The target was a DUF2591 domain-containing protein from Gammaproteobacteria.

Target sequence: MAYELMIWKDEGITLEDWLEAVDKCELTKPDTAGIELRNPSNGEKVSIQGAHGDVAVKFTEKGFLGLLNKTSWHTSFFFRHSYGAFVYTDSLELPENPVRIAAVKLAKLLDAKIIGEEDEEYHW

Starting minibinder sequence: QPTVRLPLQVGPWETTVEVPATKGSIMKTLRLDENATAELARRGVPPADTADALRQIEALREEYLDN

Computed backbone of the complex, before any changes:
């Protein structure tokens, strides 16, 4: 199992408040893309809608000497009934990591904490 | 951006796209929530095929998301 971090508030976070915080954060946007399945026997396709509360984060890849920078959006947060979730990776120990920056901004907007699965509080 | 193909089969259906090799994109793809389950049921997918897909998802999560 991947280790998850949580954007957590004791009274809970509503989906509406979660999405409002995402809208106010420049590094985040709703990630409404679903998955597509195909029946190889007849070519029929089914699109399964993405979950409300999925969030993509803006990544910037620096080019040569900082020229020709490239941006992309990667799914990074999920909404779990009453809290936001994201995956711990070693790169989150870097203060410039855009997922870390976004998590701090979202937690601040929601008056929430960032905690791990053992309730350890992160003070980024 | 590196990609990975996630071989998930739900009854006669399979995934048709490669996904970015990031943990978030993999987690998003390996999810059959209540909304997805309801849509598959509306299309006539038997509960047993949905249960099998959930077992596949658990195995894929262990393979691609656990470190």
């Amino acid at each position: 199992m991947a280790y998850e971090l949580m954007i957590w508030k004791d009274e809970g976070i509503t989906l509406e408040d979660w999405l409002e915080a995402v809208d106010k954060c420049e590094l985040t946007k709703p990630d409404t893309a679903g998955i597509e399945l195909r029946n190889p026997s007849n070519g029929e396709k089914v699109s399964i809608q993405g979950a409300h509360g999925d969030v993509a984060v803006k990544f910037t890849e620096k080019g040569f000497l900082g020229l020709l920078n490239k941006t992309s959006w990667h799914t990074s947060f999920f909404f779990r009934h009453s809290y936001g979730a994201f995956v711990y990776t070693d790169s989150l120990e870097l203060p410039e990591n855009p997922v870390r920056i976004a998590a701090v901004k979202l937690a601040k907007l929601l008056d929430a904490k960032i905690i791990g699965e053992e309730d350890e509080e992160y003070h980024w | 951006q590196p990609t990975v193909r996630l071989p998930l089969q739900v009854g006669p259906w399979e995934t048709t796209v490669e996904v970015p090799a990031t943990k978030g994109s993999i987690m998003k793809t390996l999810r059959l929530d209540e909304n997805a389950t309801a849509e598959l049921a509306r299309r006539g997918v038997p509960p047993a095929d949905t249960a099998d897909a959930l077992r596949q998802i658990e195995a894929l999560r262990e393979e691609y998301l656990d470190n």

All structures and binding effects described here were computed, and none was measured.

## Candidate 1: P12N

The first swap put asparagine in place of the binder's P12, a loop proline that only grazed target R38, N39 and P40. Compared with the starting design, which served as the incumbent, P12N showed a predicted loss of affinity. No reliable bound structure emerged. Since the proline touched so little, its value may have lain in stiffening the turn into the second strand.

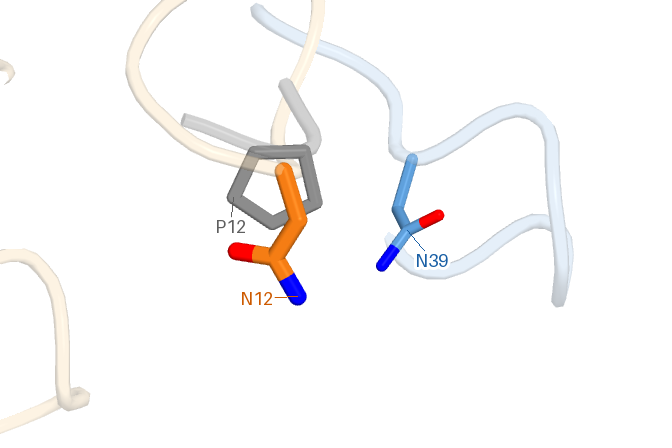
P12N laid onto the earlier pose near target N39, with the old side chain gray, the new one orange and the target's residues blue. These views use one predicted model apiece and draw its polar contacts as dashes; only those that persist from model to model count as bonds in the text.

## Candidate 2: E39R

E39R reversed a charge on the binder's first helix, where the glutamate brushed target V46. The variant was predicted to associate less readily than the incumbent. Its placement on the target was uncertain, and so faint an original contact did not explain the loss.

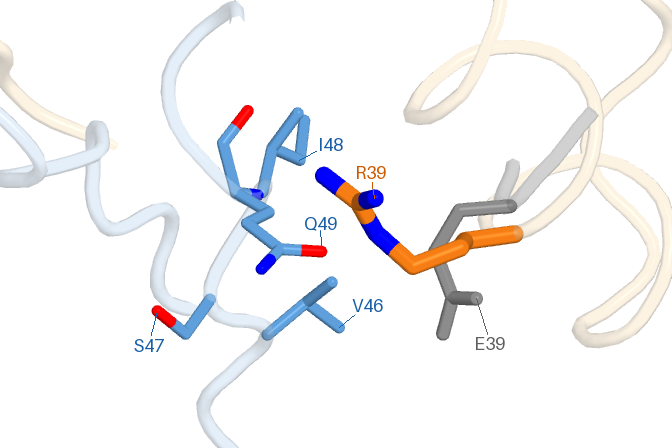
E39R superimposed on the earlier pose, beside target V46 through Q49.

## Candidate 3: W13Y

Tyrosine replaced W13 on the binder's second strand, where the indole lay against target L37, R38, N39, E44, K45 and V46. Placed in the incumbent, W13Y shifted predicted binding favorably, and this candidate became the new incumbent.

The tyrosine kept that packing except at K45, and its hydroxyl made a hydrogen bond to target E44. Elsewhere, binder K28 lost its salt bridge to target D54. The smaller ring or the added bond may have helped in this particular background, though the swap could not separate the two.

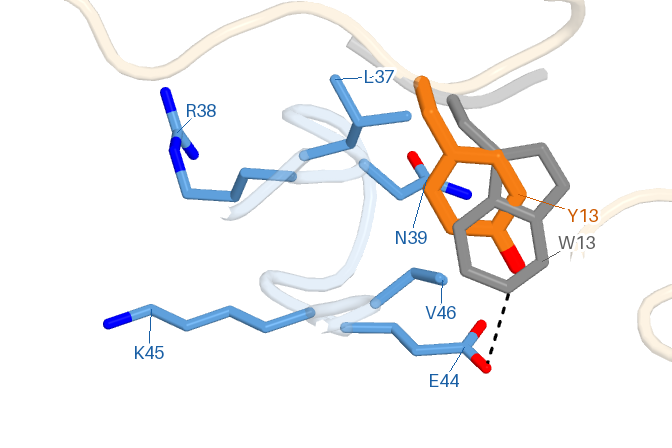
W13Y among target L37, R38, N39, E44, K45 and V46.

## Candidate 4: T15V

On the same binder strand, T15 rested against target L37, and T15V exchanged its hydroxyl for a methyl. Against the incumbent, which now carried Y13, predicted binding was far weaker. The complex was too uncertain for its contacts to be read. Valine and threonine are nearly the same shape, so the missing hydroxyl was a plausible cause.

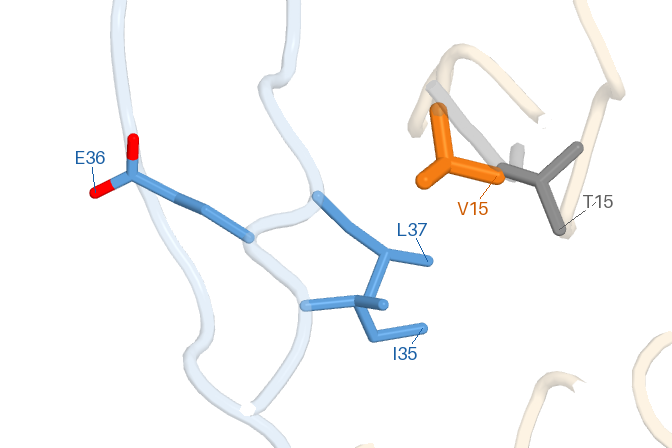
T15V alongside target I35, E36 and L37.

## Candidate 5: P12G

Glycine was next at binder P12, the loop residue that skimmed target R38, N39 and P40. Relative to the incumbent, P12G showed a large loss of computed affinity and gave no dependable pose. Glycine frees the backbone even more than asparagine does, so both results fitted the idea that this turn needed proline's restraint.

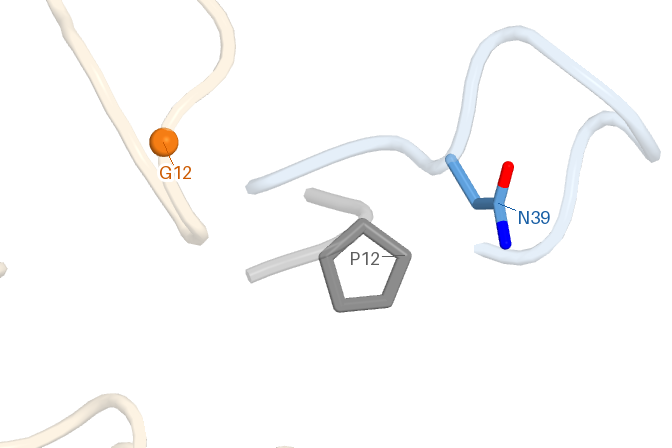
P12G overlaid on the earlier pose, near target N39.

## Candidate 6: S25H

S25H put an imidazole on the binder's first helix, where serine had made marginal contact with target T75. This candidate was predicted to associate much less readily than the incumbent. It could not be positioned with confidence, but a ring may simply have been too bulky so close to the target's strand.

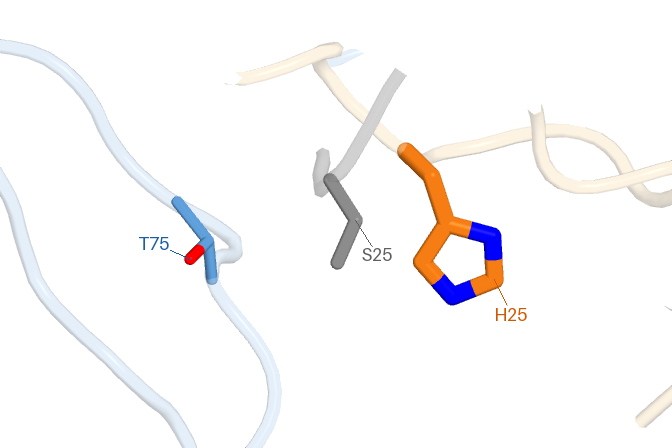
S25H set onto the earlier pose, next to target T75.

## Candidate 7: L65N

Asparagine replaced L65 in the binder's second helix, a residue joined to target A2 by a main-chain hydrogen bond. In the incumbent, L65N shifted modelled binding sharply for the worse, leaving no trustworthy complex. Asparagine can make the same backbone bond, so that contact did not explain the result. Its poorer fit to a helix may have loosened this end of the binder.

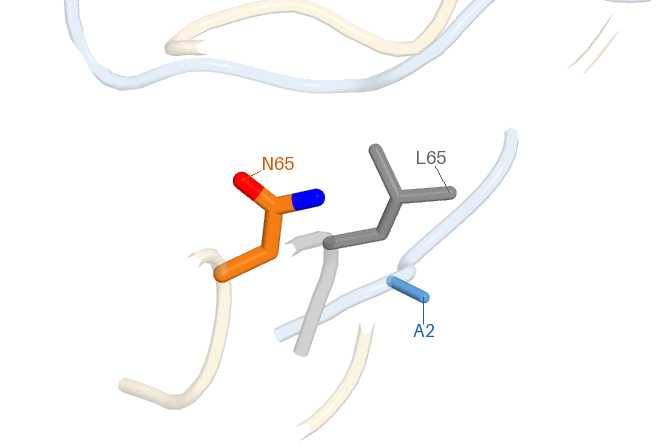
L65N laid over the earlier pose, beside target A2.

## Candidate 8: K28R

K28R kept the positive charge at a busy site on the binder's first helix. The lysine formed a salt bridge with target D31, donated hydrogen bonds to the backbone of D31 and A33, and lay against T75 and F78. Versus the incumbent, the arginine variant was predicted to be a far weaker binder, and its pose was unresolved. Charge alone seemed insufficient, perhaps because the broad guanidinium could not fit where the compact ammonium group had.

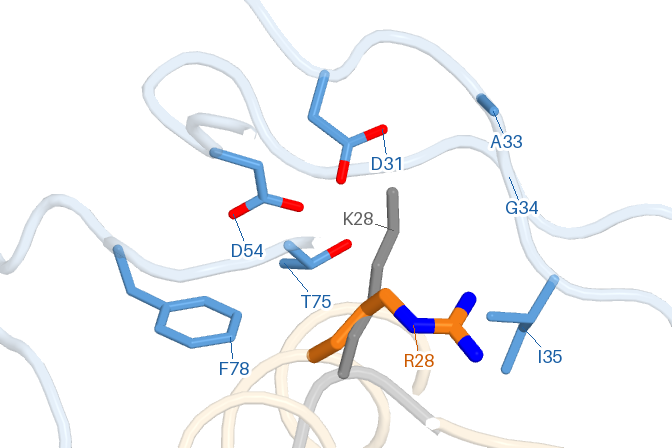
K28R superimposed on the earlier pose, among target D31, A33, D54, T75 and F78.

## Candidate 9: K28Y

Tyrosine then replaced the same binder lysine, with its polar links to target D31 and A33 and its packing against T75 and F78. Compared with the incumbent, K28Y showed a steep drop in predicted affinity. No new contacts could be assigned reliably. A neutral ring could not form the salt bridge and was probably awkward in a space suited to a slender chain.

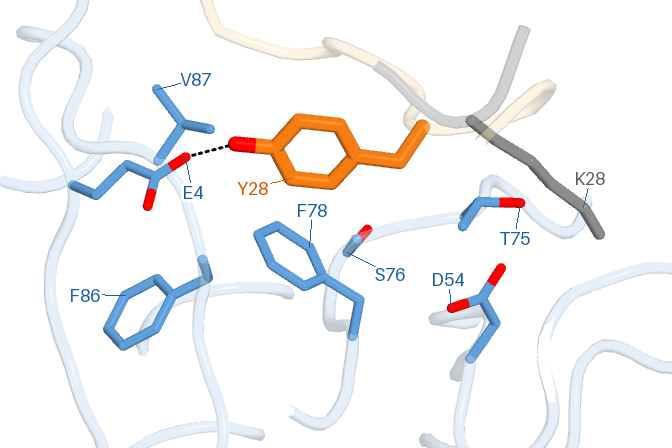
K28Y with target E4, D54, T75, F78 and V87 around it.

## Candidate 10: D66Y

D66Y placed an aromatic ring in the binder's C-terminal tail, where aspartate touched target M1 and hydrogen-bonded to the backbone of A2. The variant was computed to associate far less readily than the incumbent, with no well-defined bound arrangement. The short carboxylate may have been needed to hold the target's N-terminal backbone.

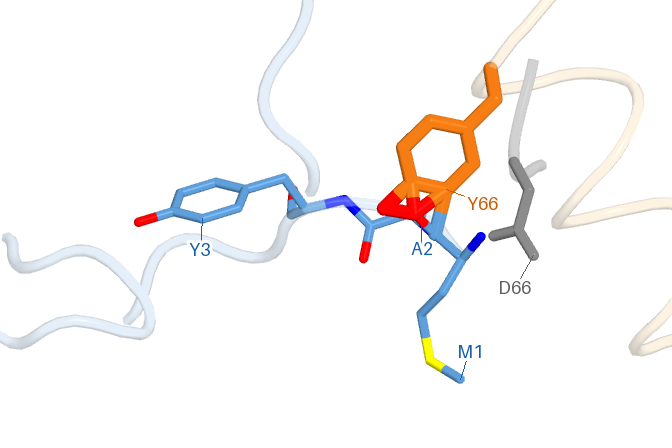
D66Y near target M1, A2 and Y3.

## Candidate 11: D66F

Phenylalanine was tried at binder D66 too, replacing the same contacts with target M1 and A2. Introduced into the incumbent, D66F moved predicted binding unfavorably, though less severely than tyrosine had. The pose was again uncertain. Both results suggested that a ring near the target's methionine was a poor trade for the aspartate's polar contact.

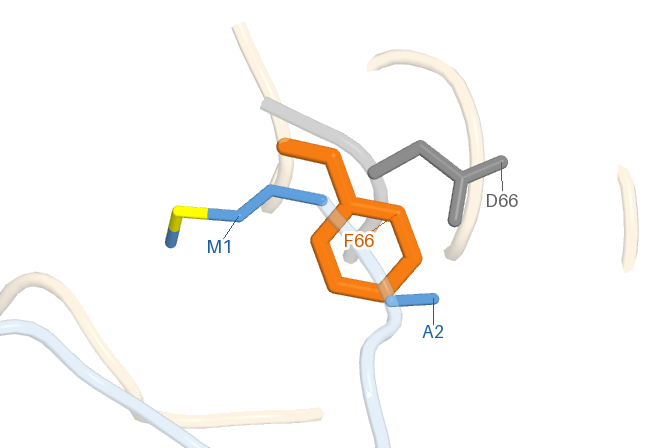
D66F overlaid on the earlier pose, by target M1 and A2.

## Candidate 12: S25E

S25E put glutamate at the binder serine that lightly touched target T75. Set against the incumbent, its predicted binding was much weaker, and no convincing complex formed. Histidine and glutamate differ chemically but are both larger than serine, which pointed to a shortage of room.

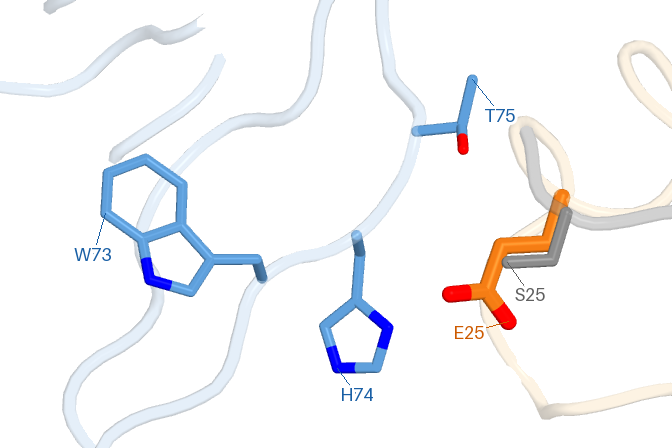
S25E beside target W73, H74 and T75.

## Candidate 13: Q1K

Lysine replaced the binder's N-terminal Q1, which leaned on target H74. In comparison with the incumbent, Q1K showed a large predicted loss of affinity. There was no reliable pose to inspect, and the glutamine's modest contact did not account for so big an effect.

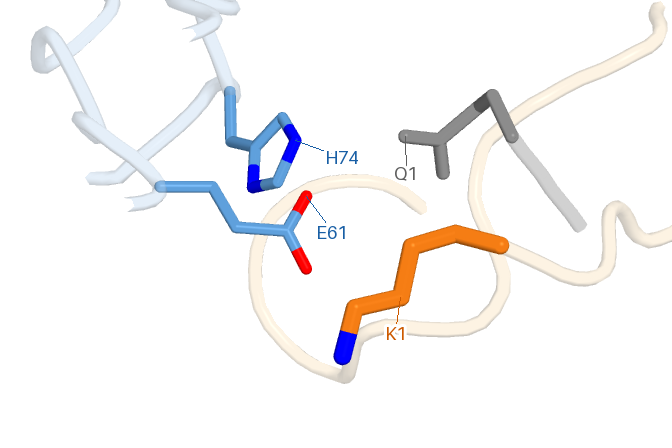
Q1K with target E61 and H74.

## Candidate 14: D33F

D33F exchanged a carboxylate for a phenyl ring on the binder's first helix, at a position with no persistent target contact. This variant was predicted to associate far more readily than the incumbent and took its place, carrying both Y13 and F33 forward.

The ring settled against target I35, and covering that hydrophobic side chain probably contributed to the gain. The interface also adjusted elsewhere. Binder P12 now met target N39, binder T22 met target H74, and binder T15 hydrogen-bonded to the backbone of target E36. In exchange, binder T16 lost its main-chain bond to E36, binder R43 its salt bridge to target E44, and binder D66 its packing against target M1. Some of the benefit may have come from this reseating.

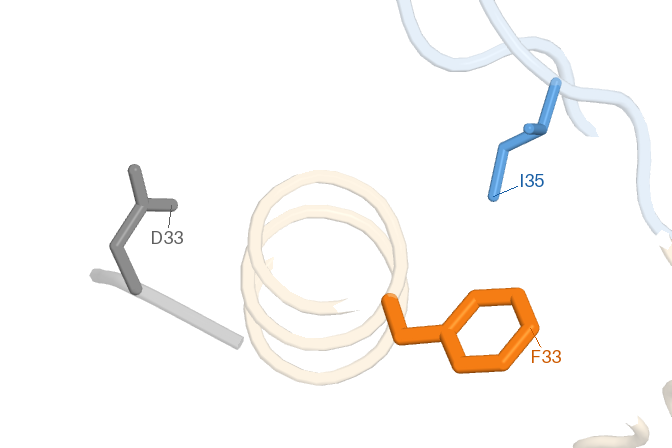
D33F at target I35, with the old binder laid onto the new pose.

## Candidate 15: L32V

L32V shortened the neighboring binder leucine, which lay across target G34 and I35. Placed in the new incumbent, it shifted computed binding unfavorably. Valine kept target I35 and picked up I48 but gave up G34, while binder A36 lost contact with target L37. The shorter, beta-branched side chain probably altered how the helix sat on this hydrophobic surface.

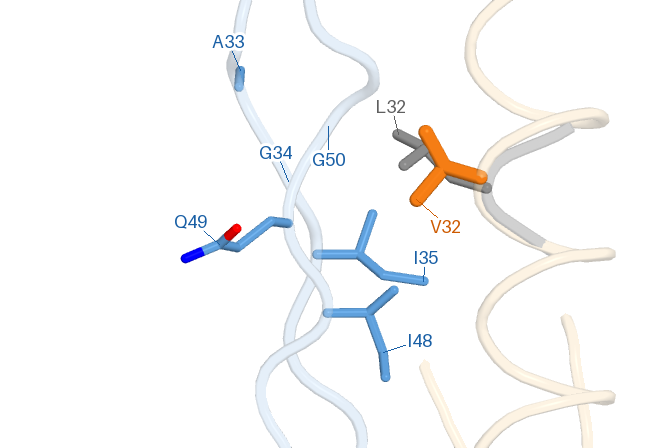
L32V among target A33, G34, I35 and I48.

## Candidate 16: K28Q

Glutamine replaced binder K28. In this incumbent the lysine formed a salt bridge with target D54, bonded to the backbone of D31 and A33, and rested against D31, T75 and F78. Versus the incumbent, K28Q was weaker in predicted binding.

The amide kept the bond to the backbone of target D31 and made hydrogen bonds to D31, D54 and T75, but the salt bridge, the A33 bond and the F78 contact were gone. Neutral hydrogen bonds apparently could not replace a cation in this acidic site. Together with the arginine and tyrosine results, this suggested that both lysine's charge and its shape mattered.

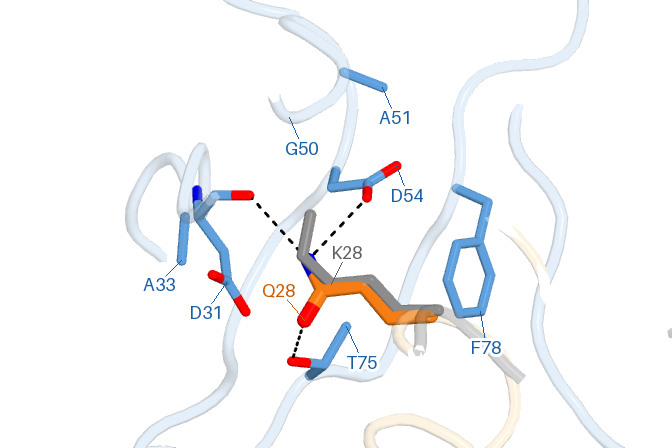
K28Q surrounded by target D31, A33, D54, T75 and F78.

## Candidate 17: Y13F

Y13F removed the hydroxyl through which binder Y13 bonded to target E44, while its ring covered L37, R38, N39, E44 and V46. Compared with the incumbent, the variant showed essentially no change in predicted affinity, and tyrosine stayed. Phenylalanine preserved all the packing without the hydrogen bond, implying that the bond added little, at least with F33 present.

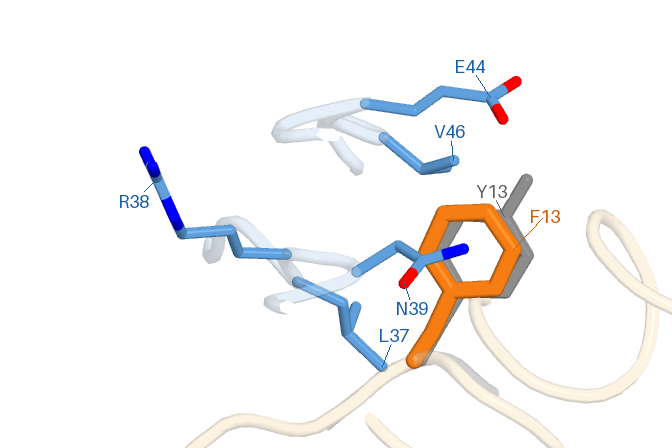
Y13F against target L37, R38, N39, E44 and V46.

## Candidate 18: Y13W

Y13W returned the original tryptophan to the binder, replacing the tyrosine's ring contacts and its bond to target E44. The variant was predicted to associate about as readily as the incumbent, which was retained. The indole covered the same patch and reached target K45 again, while binder L40 lost touch with target V46. Tyrosine's earlier advantage thus seemed to depend on context, and once F33 was in place any of these aromatic rings served.

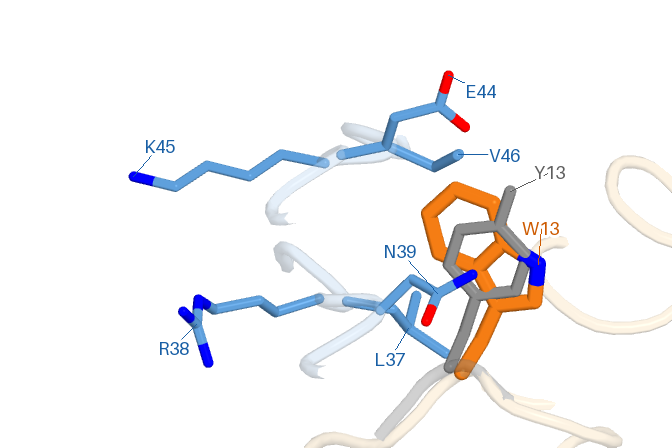
Y13W against target L37, R38, N39, E44, K45 and V46.

## The final design

The best design was candidate 14, carrying W13Y and D33F. It was predicted to bind far better than the start, with a confidently modelled interface.

Final sequence: QPTVRLPLQVGPYETTVEVPATKGSIMKTLRLFENATAELARRGVPPADTADALRQIEALREEYLDN

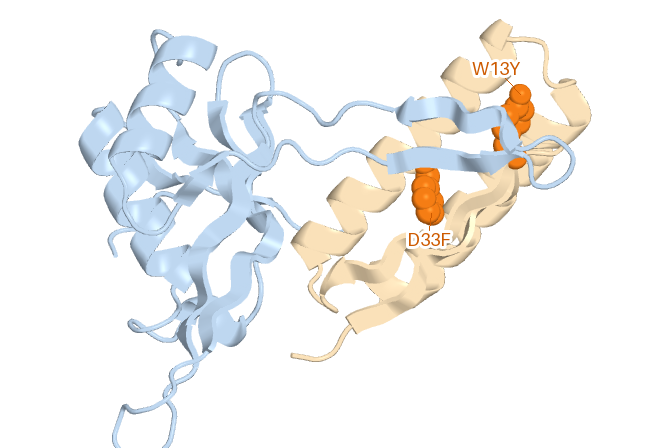
The whole final complex, with the target pale blue, the binder pale orange and the changed side chains, Y13 and F33, as orange spheres.

## What the target wanted from a binder

The predictions favored hydrophobic cover for the target's I35, L37, V46 and I48. The binder's first helix supplied much of it, with phenylalanine at 33 giving the largest gain and leucine preferred to valine at 32. Beside it, the binder's second strand paired with the target's backbone through E14 and laid an aromatic ring at 13 across target L37 to N39, E44 and V46. With F33 present, tyrosine, phenylalanine and tryptophan did about equally well there.

The main polar anchor appeared to be lysine at binder position 28, reaching toward target D31 and D54. Arginine, tyrosine and glutamine all lowered predicted affinity. The predictions also favored threonine at binder 15 and a small serine at 25, which in the final model hydrogen-bonded to the backbone of target E36 and T75 respectively, along with proline at binder 12 and aspartate at 66.

The disfavored changes to the binder were a looser turn at 12, bulk at 25, rings at 66, asparagine at 65, and positive side chains at 1 or 39. These were tried only before F33 arrived and gave no reliable poses, so the reasons behind them remained tentative. They did suggest that a residue making little contact with the target was not necessarily free to change.